Side-chain preferences of a minibinder against a bacterial HPt domain

The target is a bacterial protein containing a histidine phosphotransfer (HPt) domain. Its site is a mostly helical surface where hydrophobic side chains lie among arginines and acidic residues. Nothing here was tested at the bench: all structures and effects on binding are model predictions.

Target sequence: MQEVQEVVQTIERLQHSFEDLAIRGLRSCGPDQLQVLSALHEELDRIGAAHLAGRLEDLIEKVRNDDRGSARALMRAQASLRVFERLVTLEAVEREMTLLQQVLSESEDL

Starting binder, 65 residues in four helices: QLSPSTLFRLISRYLRIELEFELNNADDFAADAGADDAFFDAIYEGTGSRETIRSFFRRRRRLSR

Each variant is made from the baseline, the best design so far, and compared with it. Mutations are always in the binder, and the partners they contact belong to the target.

Relative to the starting design, Arg16Lys with Glu22Phe keeps predicted affinity about level. In helix 1, lysine preserves arginine's salt bridge to target Glu94 and its packing on Leu90, and adds Leu87. Phe22 still meets Val83 but cannot pair with Arg86 as glutamate did. Neither mutation is kept.

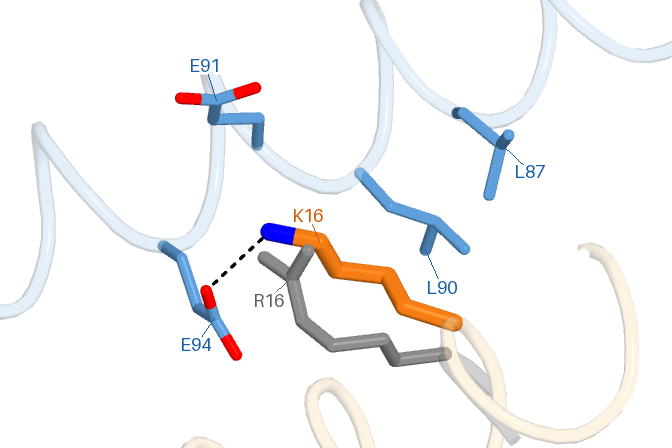
Arg16Lys near target Leu87, Leu90, Glu91 and Glu94, with the old side chain gray, the new one orange and target residues blue. Throughout, dashed lines are the polar contacts of just the one model drawn; the text follows the consensus of the predictions, so the two can differ.

Arg16Lys, Phe40Tyr and Arg59Glu together appear neutral in the model and are dropped. Lys16 again pairs with Glu94, and Tyr40 in helix 3 inherits phenylalanine's contacts with Ala71, Arg72 and Met75. Glu59 removes a positive charge beside target Arg82 but also loses the packing there, so the effects may cancel.

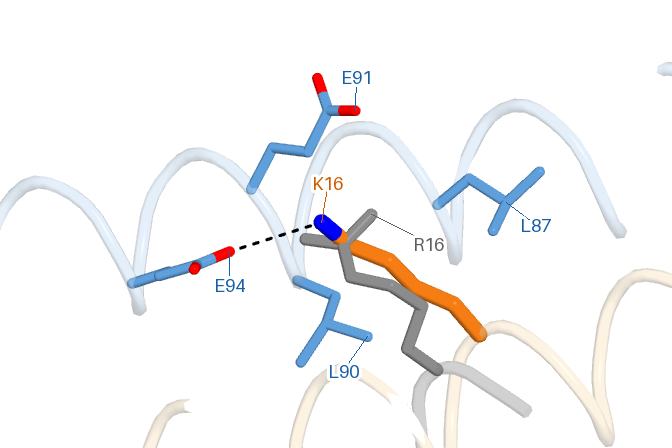
Arg16Lys with target Leu87, Leu90, Glu91 and Glu94.

Ser5Leu leaves computed binding essentially where it was. Near the start of helix 1, serine only grazes Gln101, whereas leucine rests against Met97 and Gln101. Extra packing at this edge seems to count for little, and serine stays.

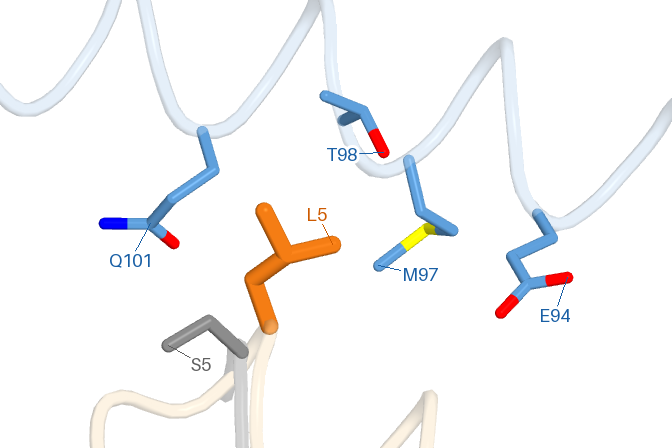
Ser5Leu near target Glu94, Met97, Thr98 and Gln101, with the old binder superimposed on the new pose.

After Leu19Phe and Phe29Ile, predicted binding is about unchanged. The ring at 19 extends leucine's contacts with Arg86 and Leu87 to Leu90, while Ile29 in helix 2 gives up Met75 and only brushes Ala79. A gain may offset a loss, and the baseline stands.

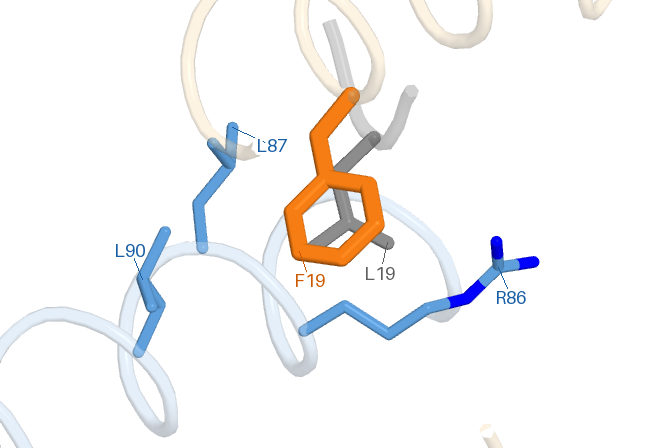
Leu19Phe with target Arg86, Leu87 and Leu90.

Ser12Phe with Ala42His holds expected affinity near baseline. Serine contacts Glu94, and phenylalanine also covers Leu90, Val93 and Met97. His42, like alanine, hardly reaches target Ala22. The contacts do not explain why the broader packing brings no benefit, and both mutations are discarded.

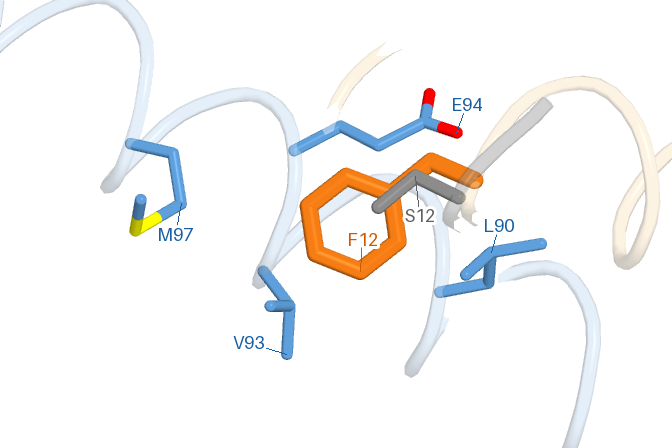
Ser12Phe with target Leu90, Val93, Glu94 and Met97.

Ala30Ile appears to boost binding in the model. Alanine in helix 2 scarcely reaches Met75, but isoleucine lies against Met75, Arg76 and Ala79. The larger hydrophobic side chain probably fills spare room beside the methionine and the arginine's aliphatic stem. Binder Asp27 also switches its salt bridge from Arg55 to Arg76. This variant becomes the baseline.

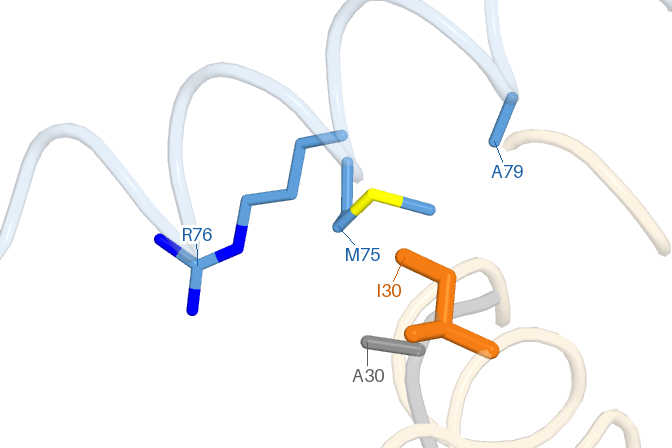
Ala30Ile with target Met75, Arg76 and Ala79.

Ala26Ile with Arg50Glu pushes predicted binding upward, and both are carried forward. One turn from binder Ile30, the new isoleucine turns a glancing contact with Ala79 into packing on Arg76, Ala79 and Ser80. Glu50 in helix 4 meets target Ile23 as arginine did. Better filling and less positive charge near an arginine-rich site are both plausible causes, but they are not tested separately.

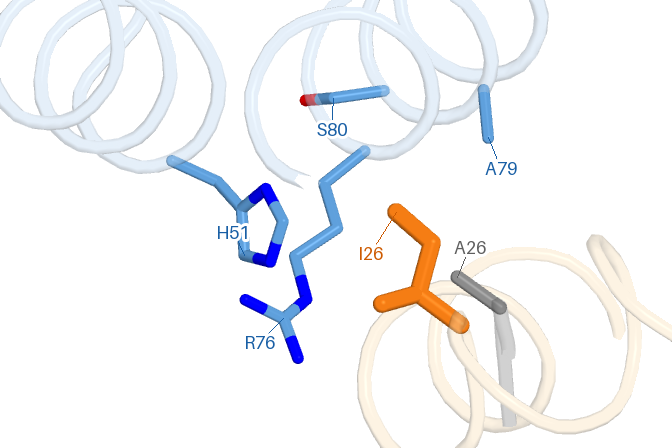
Ala26Ile with target His51, Arg76, Ala79 and Ser80.

After Arg16His, Ile43Val and Glu45Pro, computed binding is sharply reduced. His16 makes a hydrogen bond to Glu94 in place of the salt bridge. In helix 3, the shorter Val43 gains packing on target Leu26 but loses Met75, and Pro45 forfeits glutamate's salt bridges to Arg27 and Arg68. Any of these could contribute, and none is kept.

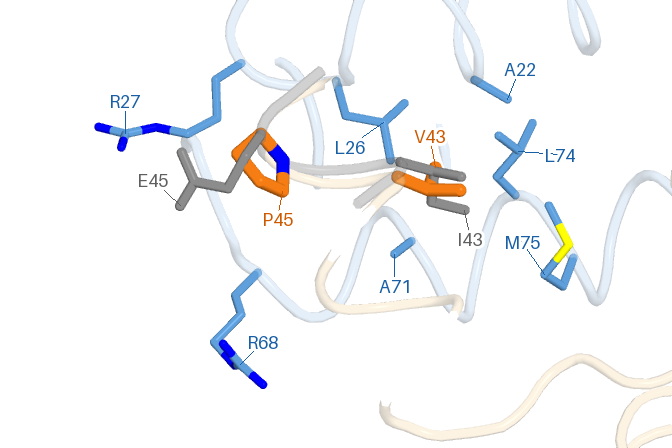
Ile43Val and Glu45Pro with target Ala22, Leu26, Arg27, Arg68, Ala71, Leu74 and Met75.

Ile43Phe, Gly46Val and Ile53Tyr lower predicted affinity greatly and are rejected. Phe43 keeps Ala71 but trades Ala22 and Met75 for Leu26 and Leu74. Val46 loses glycine's light contacts with target residues 22–25, and Tyr53 keeps Ala22 but loses Ile23. The backbone hydrogen bonds from binder residues 43 and 44 to the target loop at Leu26 and Arg27 disappear, suggesting that the added bulk prevents a close approach.

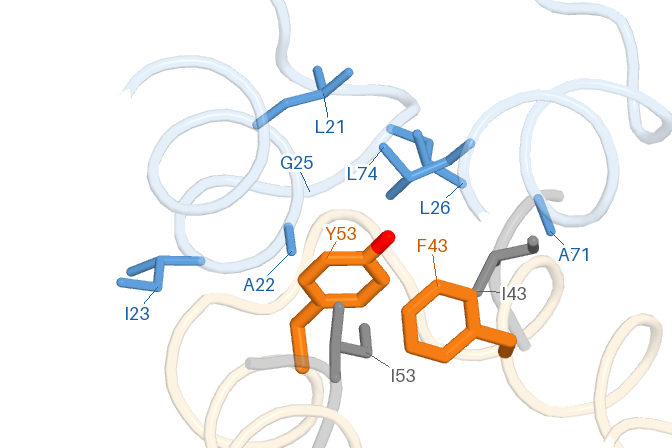
Ile43Phe and Ile53Tyr near target Ala22, Ile23, Leu26, Ala71 and Leu74, with the old binder superimposed on the new pose.

Asp41Tyr, Ile43Leu and Arg54Ile appear to compromise modelled binding, so the baseline is retained. Leu43 preserves isoleucine's contacts and adds Leu74. However, Tyr41 loses the salt bridge to Arg68, as does binder Glu45, and Ile54 gives up both the bridge to Glu19 and packing on Ile23. The lost charge pairs are the likelier cause.

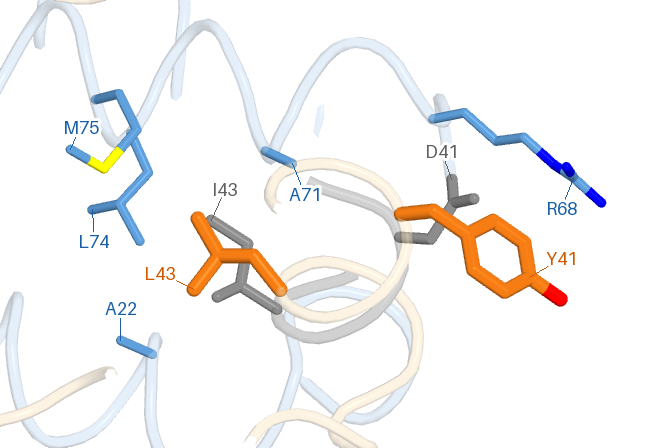
Ile43Leu and Asp41Tyr with target Ala22, Arg68, Ala71, Leu74 and Met75.

Pro4Leu barely moves predicted binding and is not adopted. Neither side chain makes a lasting contact with the target from this end of helix 1.

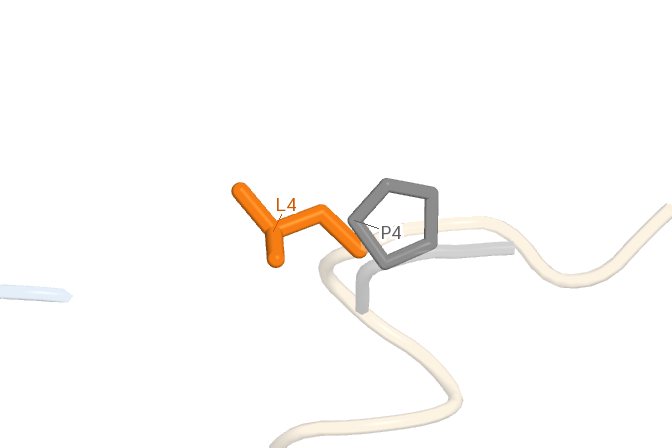
Pro4Leu, with no target residue near enough to draw.

With Arg16Gln, Phe40Asn and Glu45Lys, expected binding is greatly reduced. Neutral Gln16 keeps Leu90 but loses the salt bridge to Glu94. Small, polar Asn40 retains only Ala71, leaving Arg72 and Met75. Lys45 rests on Arg27 but places a positive charge where glutamate paired with Arg27 and Arg68. The losses cannot be apportioned, and all three mutations are dropped.

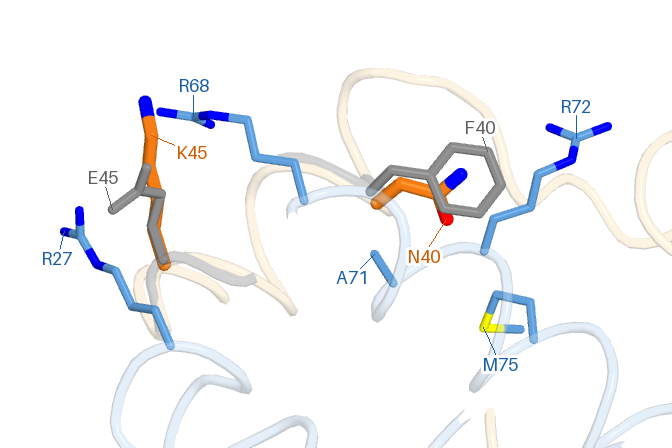
Phe40Asn and Glu45Lys with target Arg27, Arg68, Ala71, Arg72 and Met75.

Pro4Leu with Phe40Tyr keeps computed affinity close to baseline, and neither is retained. Leu4 remains away from the target, while tyrosine again reproduces phenylalanine's packing on Ala71, Arg72 and Met75. Either aromatic ring seems to suit this patch.

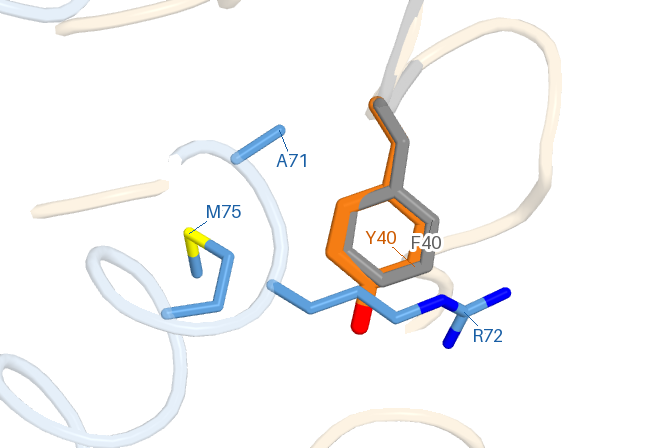
Phe40Tyr with target Ala71, Arg72 and Met75.

Ser12Asp appears to weaken binding in the model and is discarded. In this baseline serine only skims Leu90 and Glu94. Aspartate presses against both, bringing its negative charge close to the glutamate. Since the larger phenylalanine was tolerated here, repulsion is a likelier explanation than size.

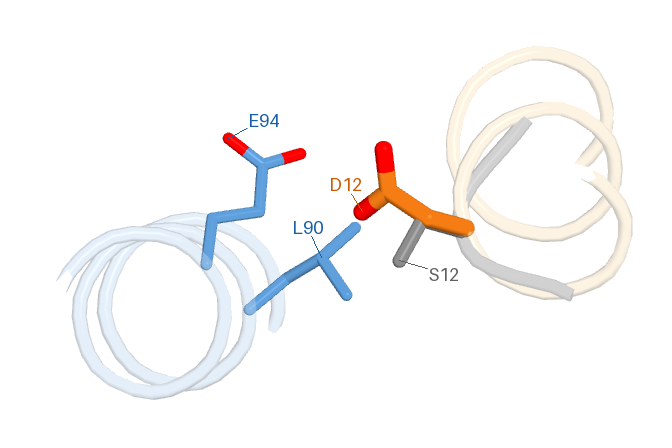
Ser12Asp with target Leu90 and Glu94.

Leu15Ile, Arg16Lys and Leu19Ser together move predicted binding upward and form the new baseline. Ile15 adds Arg86 to leucine's contact with Leu90, and Lys16 maintains the Glu94 salt bridge. Ser19 gives up Val83, keeps Leu87 and replaces packing on Arg86 with a hydrogen bond. That polar partner may suit the arginine, although no single mutation can be credited.

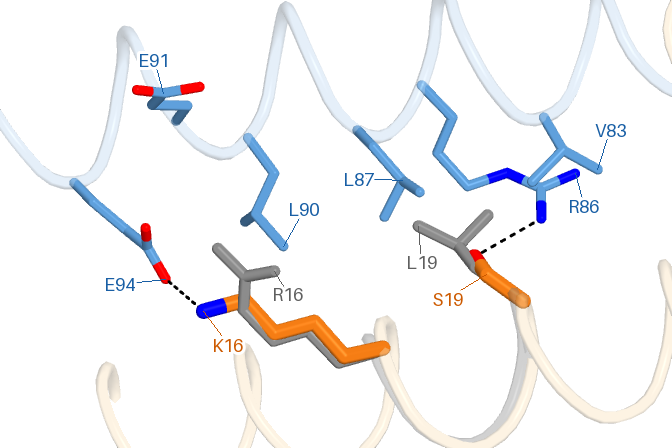
Leu19Ser and Arg16Lys with target Val83, Arg86, Leu87, Leu90, Glu91 and Glu94.

After Leu23Glu and Ser64Leu, modelled binding is far weaker. Leu23 in helix 1 sits against His51, Ser80 and Val83, whereas glutamate leaves them to pair with Arg55. Near the binder's C terminus, Leu64 meets Glu85 and Arg86 where serine had no stable contact. The binder shifts, and its Phe8 loses Val93, Glu94 and Met97. Either the lost hydrophobic anchor or the new tail contact could drive the movement, and neither mutation is kept.

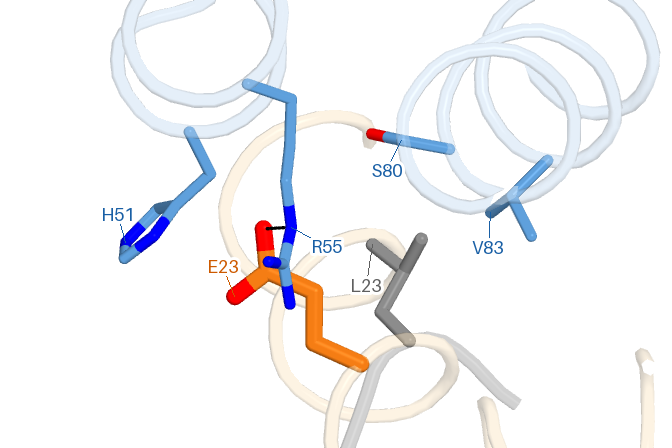
Leu23Glu with target His51, Arg55, Ser80 and Val83.

Pro4Leu, made on the current baseline, leaves predicted affinity about the same. Position 4 again has no steady partner on the target, and proline stays.

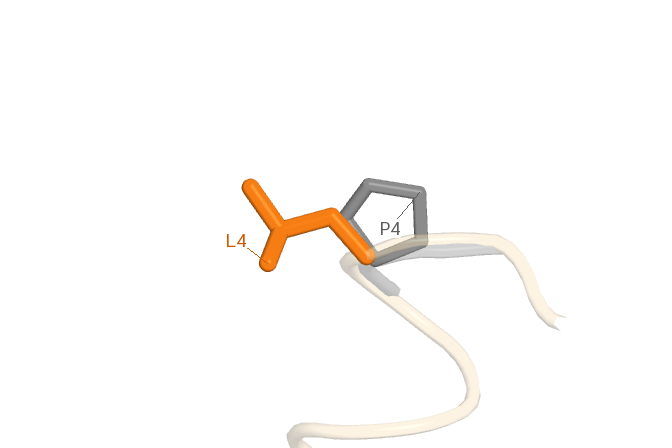
Pro4Leu, with no target residue within drawing range.

The best design carries Leu15Ile, Arg16Lys, Leu19Ser, Ala26Ile, Ala30Ile and Arg50Glu. It is predicted to bind far better than the starting design, and its interface is modelled with confidence.

Final sequence: QLSPSTLFRLISRYIKIESEFELNNIDDFIADAGADDAFFDAIYEGTGSEETIRSFFRRRRRLSR

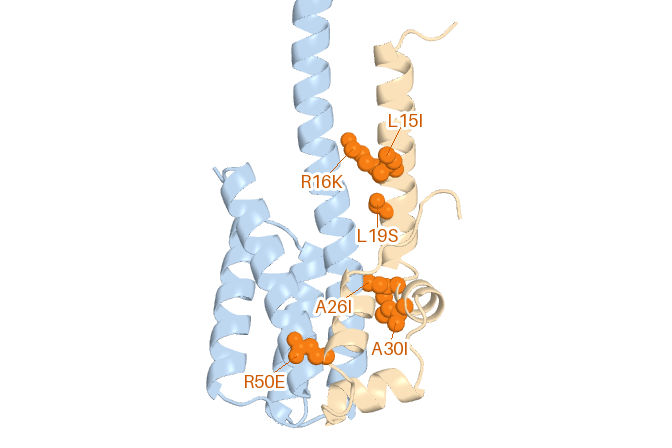
The final complex, with the target pale blue, the binder pale orange and side chains that differ from the start as orange spheres.

The predictions favor hydrophobic coverage of the target surface from Ala71 to Val83, using binder Leu23, isoleucines at 26 and 30, an aromatic ring at 40 and isoleucine at 43. Binder Phe8 covers target Leu90, Val93 and Met97, and Phe57 lies against Phe18, Leu74 and Met75, though neither was varied. Binder residues 43 and 44 hold the target's Leu26–Arg27 loop through backbone hydrogen bonds.

Around this core, the favored charges complement the target: acids at binder 41 and 45 for Arg68 and Arg27, arginine or lysine at 16 for Glu94, and arginine at 54 for Glu19. Serine at 19, alongside Ile15, suits Arg86. The models argue against an acid at 12 and, from combined mutations only, against breaking those charge pairs, placing polar residues at 23 or 40, or adding bulk at 43, 46 and 53. Larger hydrophobic side chains at 4 and 5 bring no predicted gain.